Researcher: The target is a DUF600 family protein from Bacillales, with this sequence: MFEKELNEIYVEIAQQANDMMPNDWNSFYLNGEVKDGEGGVFFFFNTKDNLDEFIYSHDIPEIYNVDEKKYNQENHKLFELIIKLQQKFIENGQEAWESLVMIVNEDRKLKIHFDYTKWSESKFGPSQRINFFEYKYLSREPRNEKEKEIFINMENYAGAKSE

The starting nanobody, numbered sequentially along its chain, is: QVQLQESGGGLVQAGGSLRLSCTTSGFTSGKSTLSWFRQAPGEEREFVGAIHLLVSVTDYADSVKGRFTISRDNAKNTFYLQMNSLKTEDTAVYYCAKFNTIFNVDNADEADYWGQGTQVTVSS

Computed backbone of the complex, before any changes:
Amino acid sequence: MFEKELNEIYVEIAQQANDMMPNDWNSFYLNGEVKDGEGGVFFFFNTKDNLDEFIYSHDIPEIYNVDEKKYNQENHKLFELIIKLQQKFIENGQEAWESLVMIVNEDRKLKIHFDYTKWSESKFGPSQRINFFEYKYLSREPRNEKEKEIFINMENYAGAKSE
Amino acid sequence: QVQLQESGGGLVQAGGSLRLSCTTSGFTSGKSTLSWFRQAPGEEREFVGAIHLLVSVTDYADSVKGRFTISRDNAKNTFYLQMNSLKTEDTAVYYCAKFNTIFNVDNADEADYWGQGTQVTVSS
């Protein structure tokens, strides 16, 4: 029951992201954050004709000429699914994670990671968390020594909670 | 024009293994699920397991969990049901079915397309 219900929501999240991307998408890396019903969702994806470039999901309206109001509605639907997933954990007596990472690769195999790090209580803002996601999952290098120091501090913050 | 064809059925001794295939054609991408069902004589079709087509997430009936595995080969447009540790109660006609949805894919009455079935007989 619980595992089946989670799997259905995982597929719903992947389907919603799929509906927001061009048909030739190759892989995507999604981050969702939820605390007390508030937060957000973004993802990065590449396409089969440009495997080396990851596209930030909030750039979809500009890159693909999608109406921004329509994009925001679709992104909100995606965020509602992230909330639905967290609520399913809570309803099943599980500890509420604050963020998740969903990865769907070129073979359509799904990986999901739940993170209990209290990013919402940290000094690290949304832009820093997006940059850190790119660093951790998309092999982005720090642009300079200042950014390298920020990433080290963010790793230390996450490690102090989990080890 | 969606078409499904099961194969690989046969006679096997209890404790043995068998792999069924479901060859597909006419599938469109998107919101689809491929499910396996089975039907013993005098019984209704029983859900065995499912695989979602967009992402390869699988679900199984409790009676087969840990023994049966669903997989796919996109190059061959084929889905597989690997059945291990077979029991005499696994004897049935096995069907693959396509759902144009990701919901209620364990309900045979809601399947959109069916294969013709392949017989699996497990002897003691």

Modeller: All structures and binding outcomes here are computed, not measured.

Researcher: What does isoleucine in place of Val57 do? This CDR2 valine rests against target Asn7 and Val11.

Modeller: It ranks about level with the starting design, which remains the incumbent. The extra carbon also reaches target Tyr10 and Leu110, but that brings no clear predicted gain.

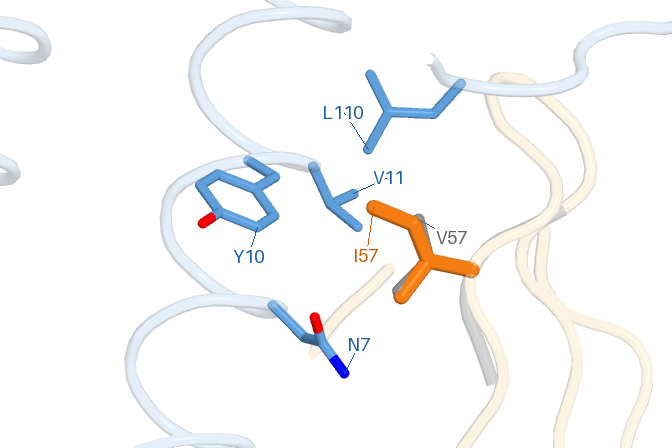
Isoleucine (orange) in place of Val57 (gray), with target Asn7, Tyr10, Val11 and Leu110 in blue. Dashes in these pictures mark polar contacts in a single prediction; the text counts only contacts that most of the models share.

Researcher: And arginine in place of Lys31, which lies against target Gln15 from CDR1?

Modeller: The prediction hardly moves, so lysine stays. Arginine keeps that contact and adds a salt bridge to target Asp19, perhaps worth little in competition with water.

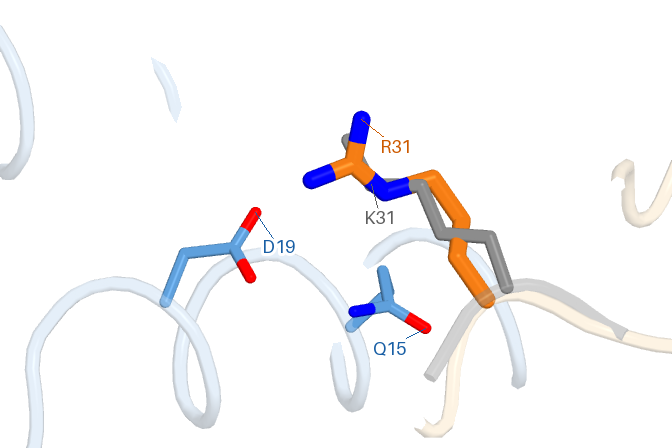
Arginine in place of Lys31, beside target Gln15 and Asp19.

Researcher: What about tryptophan in place of Val55, with asparagine in place of Phe103? The CDR2 valine touches target Val11, Ala14 and Val104, and the CDR3 phenylalanine meets target Glu12.

Modeller: This mutant ranks far lower, and its placement is uncertain. Tryptophan may be too bulky for that nonpolar patch, though losing the phenyl ring could also matter.

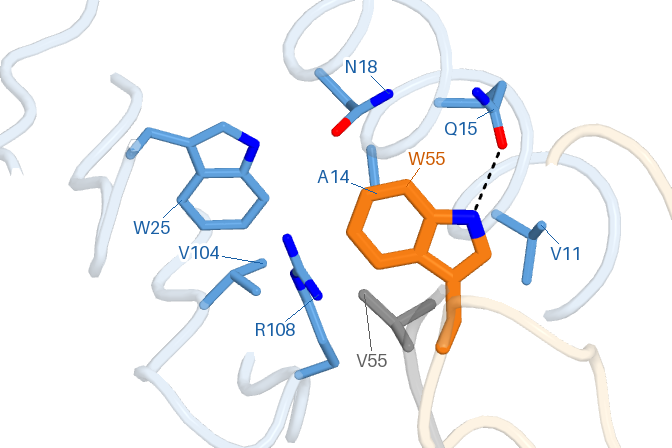
Tryptophan in place of Val55, near target Val11, Ala14, Trp25 and Val104.

Researcher: Take lysine in place of Ser56 and isoleucine in place of Asp106. The CDR2 serine has a backbone-to-backbone hydrogen bond with target Arg108, while the CDR3 aspartate pairs with target Lys4.

Modeller: That is a large predicted loss, without a dependable pose. Isoleucine cannot keep the salt bridge, and lysine brings positive charge near target Arg108; either could be responsible.

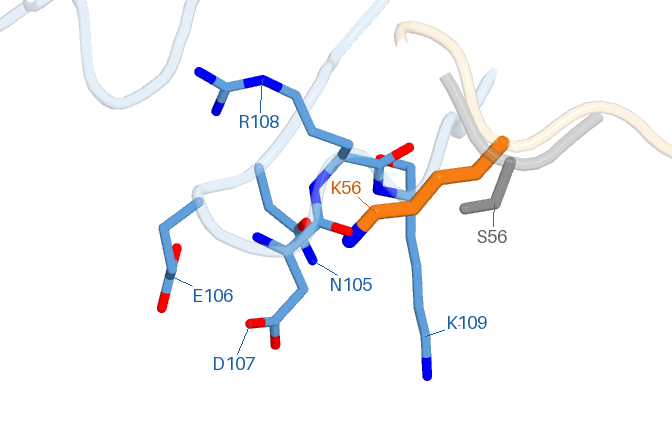
Lysine in place of Ser56, overlaid on the incumbent's pose beside target Asn105 through Lys109.

Researcher: How about threonine in place of Gly30, with tyrosine in place of Leu54? The CDR1 glycine grazes target Gln15, and the CDR2 leucine sits against target Ala14, Gln15 and Asn18.

Modeller: The pair scores below the incumbent, and its contacts are unresolved. A rigid aromatic ring may fit that helical surface poorly, but threonine's effect cannot be separated out.

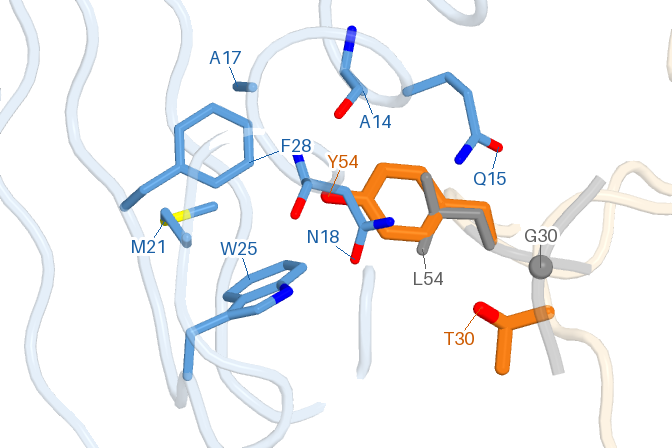
Tyrosine in place of Leu54 and threonine in place of Gly30, overlaid on the incumbent's pose near target Ala14, Gln15, Asn18 and Trp25.

Researcher: And serine in place of Leu54 alone, against those same three target residues?

Modeller: It comes out far behind in the prediction. No reliable arrangement emerges, but small, polar serine probably gives up the nonpolar cover that leucine provides for the helix.

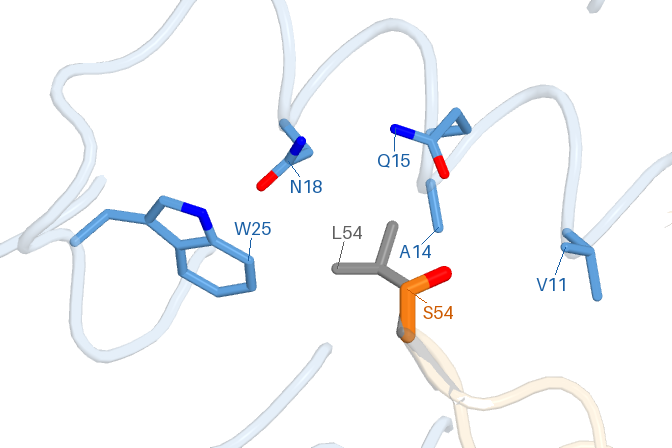
Serine in place of Leu54, overlaid on the incumbent's pose near target Ala14, Gln15 and Asn18.

Researcher: In CDR3, what comes of tyrosine in place of Ile102, which contacts target Val11 and Glu12?

Modeller: It is a poorer predicted binder. The pose is doubtful, though the longer, flatter side chain may fit against target Val11 less neatly.

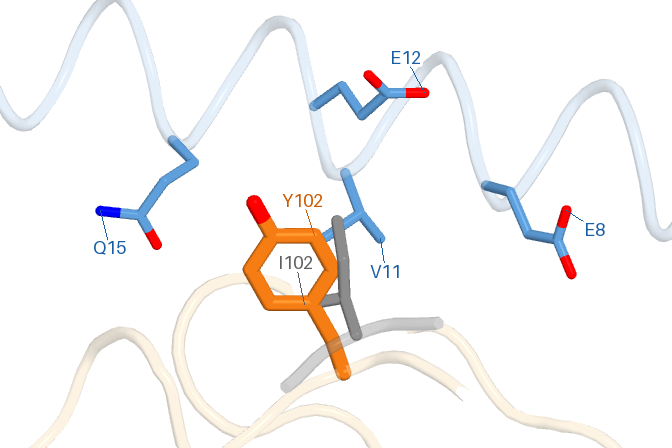
Tyrosine in place of Ile102, with target Glu8, Val11, Glu12 and Gln15.

Researcher: Suppose we have phenylalanine in place of His52, in CDR2, and proline in place of Ile102. Both original residues touch target Val11.

Modeller: The mutant ranks lower and cannot be placed with confidence. Proline may distort CDR3, or the loss of histidine's polar ring may hurt.

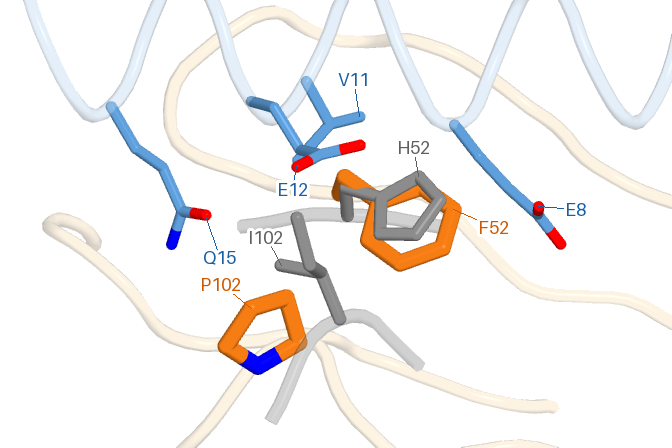
Proline in place of Ile102 and phenylalanine in place of His52, near target Val11 and Glu12.

Researcher: What of methionine in place of Val55, on the patch formed by target Val11, Ala14 and Val104?

Modeller: It scores far below the incumbent, with no trustworthy contacts to inspect. Methionine is nonpolar too, so valine's compact shape seems to matter.

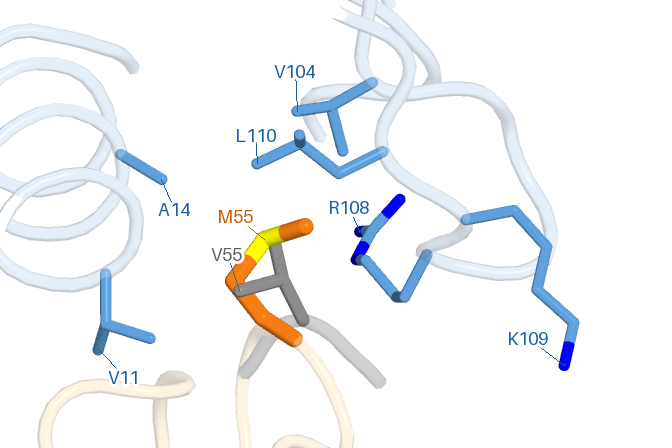
Methionine in place of Val55, near target Val11, Ala14, Val104 and Leu110.

Researcher: And threonine in place of Val57, next to target Asn7 and Val11?

Modeller: The predicted loss is large, and the pose uncertain. Threonine has nearly valine's shape but trades a methyl for a hydroxyl, which is probably costly to bury against target Val11.

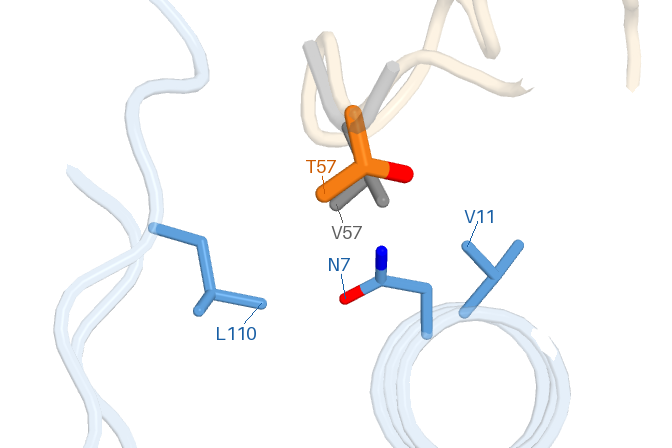
Threonine in place of Val57, with target Asn7, Val11 and Leu110.

Researcher: At that same spot, consider leucine in place of Val57, together with lysine in place of Phe103, whose ring leans on target Glu12.

Modeller: They come out behind in the prediction, with no settled geometry. Leucine's different branching may fit badly, or lysine's charge may fail to make up for the lost ring.

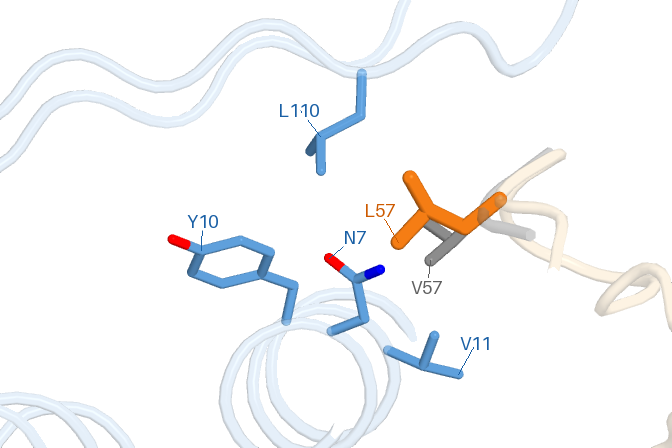
Leucine in place of Val57, with target Asn7, Tyr10, Val11 and Leu110.

Researcher: How does glutamate in place of Val55 fare, where valine meets target Val11, Ala14 and Val104?

Modeller: It is a much poorer predicted binder. Its contacts are unclear, but stripping water from a carboxylate among nonpolar residues is likely to be expensive.

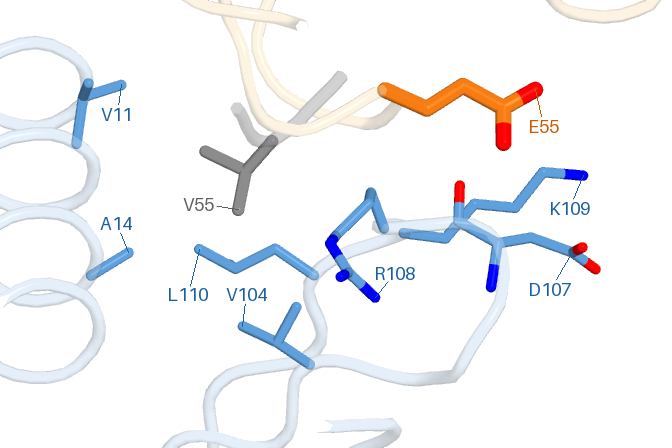
Glutamate in place of Val55, overlaid on the incumbent's pose near target Val11, Ala14 and Val104.

Researcher: What about isoleucine in place of Leu54, which covers target Ala14, Gln15 and Asn18?

Modeller: It ranks far higher and becomes the incumbent. Isoleucine keeps those contacts and adds target Trp25. Binder Asp59 takes over from Asp106 in the salt bridge to target Lys4, and binder Ile102 reaches target Gln15. Branching closer to the backbone may seat the whole nanobody more snugly.

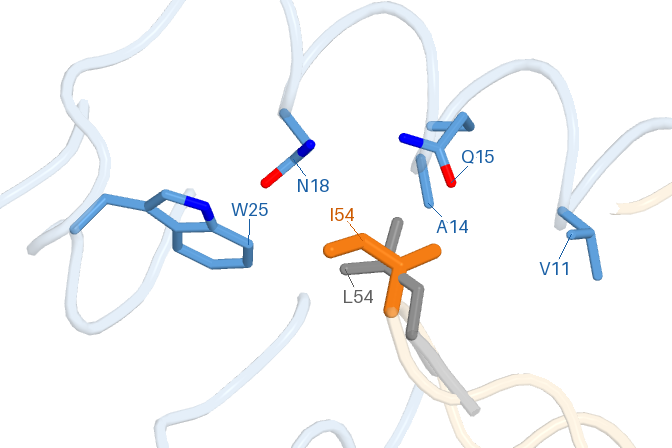
Isoleucine in place of Leu54, with target Ala14, Gln15, Asn18 and Trp25.

Researcher: Then methionine in place of Ile54, which now touches target Ala14, Gln15, Asn18 and Trp25?

Modeller: That falls far behind in the prediction, so isoleucine stays. Methionine meets the same residues, so local contacts do not explain the drop. However, binder Asp59 loses its salt bridge and binder Ile102 leaves target Gln15, suggesting that isoleucine's stiffer shape supports the wider interface.

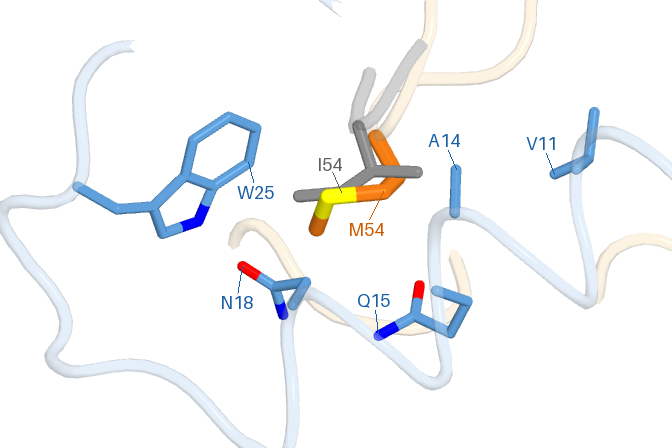
Methionine in place of Ile54, with target Ala14, Gln15, Asn18 and Trp25.

Researcher: Take aspartate in place of Ser29, with isoleucine in place of Val57. The CDR1 serine only brushes target Asn18 and Asn23, and the valine still meets target Asn7 and Val11.

Modeller: This is a predicted gain, and both replacements carry forward. Aspartate forms a salt bridge with target Arg108, isoleucine adds target Tyr10 and Leu110, and binder Lys31 gains a backbone hydrogen bond to target Gln15. Isoleucine alone makes little difference in the starting design, which hints that the charge pair helps, but neither replacement is isolated in this background.

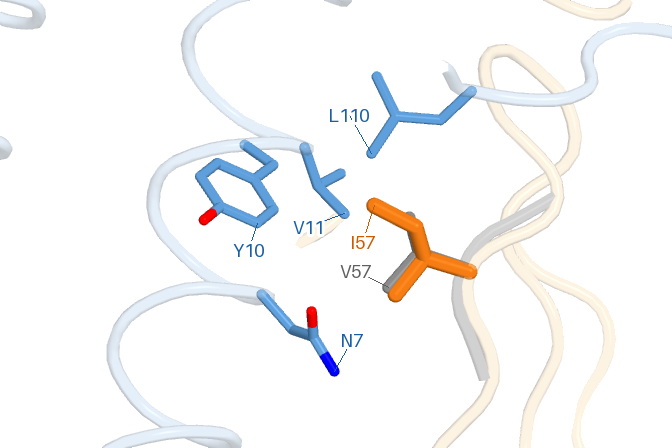
Isoleucine in place of Val57, among target Asn7, Tyr10, Val11 and Leu110.

Researcher: And serine in place of Gly30, which makes only glancing contact with target Gln15 and Asn18?

Modeller: It scores above the incumbent and takes its place. Serine hydrogen-bonds to both residues, so its small hydroxyl seems well suited to these polar amides.

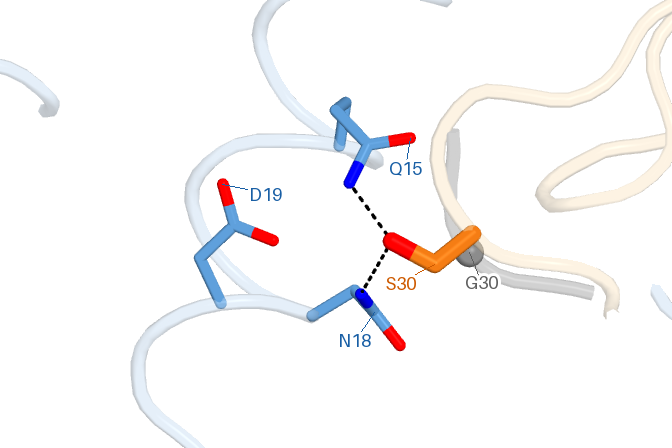
Serine in place of Gly30, with target Gln15, Asn18 and Asp19.

Researcher: What happens with alanine in place of Ser30, the hydrogen-bond partner of target Gln15 and Asn18?

Modeller: It ranks lower, so serine is kept. Alanine loses both bonds and scarcely reaches either residue, which points to the hydroxyl as the useful part.

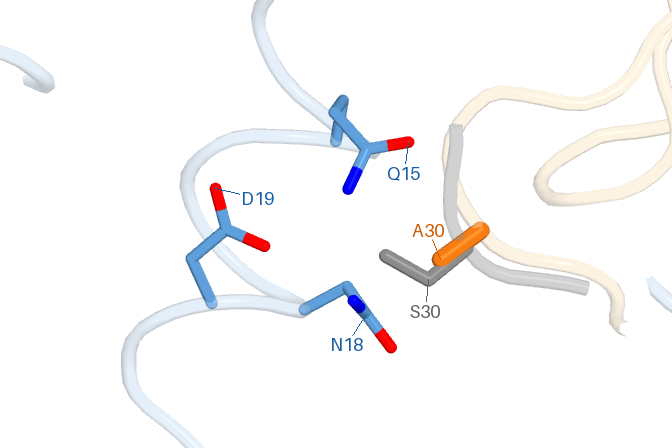
Alanine in place of Ser30, with target Gln15, Asn18 and Asp19.

Researcher: Which design ranks highest overall?

Modeller: The one carrying Asp29, Ser30, Ile54 and Ile57. It is a far better predicted binder than the start, with a confidently modelled interface. Its sequence is: QVQLQESGGGLVQAGGSLRLSCTTSGFTDSKSTLSWFRQAPGEEREFVGAIHLIVSITDYADSVKGRFTISRDNAKNTFYLQMNSLKTEDTAVYYCAKFNTIFNVDNADEADYWGQGTQVTVSS

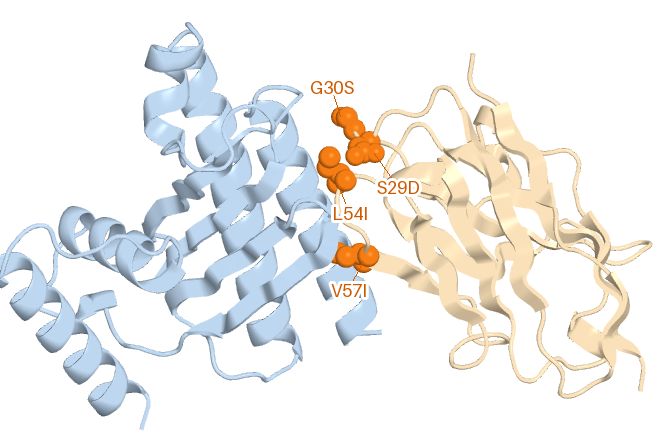
The final complex, with the target pale blue, the binder pale orange and side chains that differ from the start as orange spheres.

Researcher: So what does this target want from a binder?

Modeller: The predictions favor a CDR2 core of nonpolar side chains that branch near the backbone. Binder Ile54 covers target Ala14, Gln15, Asn18 and Trp25. Binder Val55 fits among target Val11, Ala14, Val104 and Leu110, with isoleucine or valine at position 57 alongside. Binder His52, Ile102 and Phe103 complete the packing around target Val11 and Glu12.

Around that core, they favor well-placed polar partners: binder Asp29 for target Arg108, the hydroxyl of binder Ser30 for target Gln15 and Asn18, and binder Asp59 for target Lys4. Binder Lys31 and Ser56 contribute backbone hydrogen bonds.

They argue against serine or methionine at binder position 54, methionine or glutamate at 55, threonine at 57 and tyrosine at 102. Aromatics at 54 and 55 are also suspect, though seen only in double mutants. An added contact does not guarantee a predicted gain, as arginine at 31 shows, and in the core, shape appears to matter as much as hydrophobicity.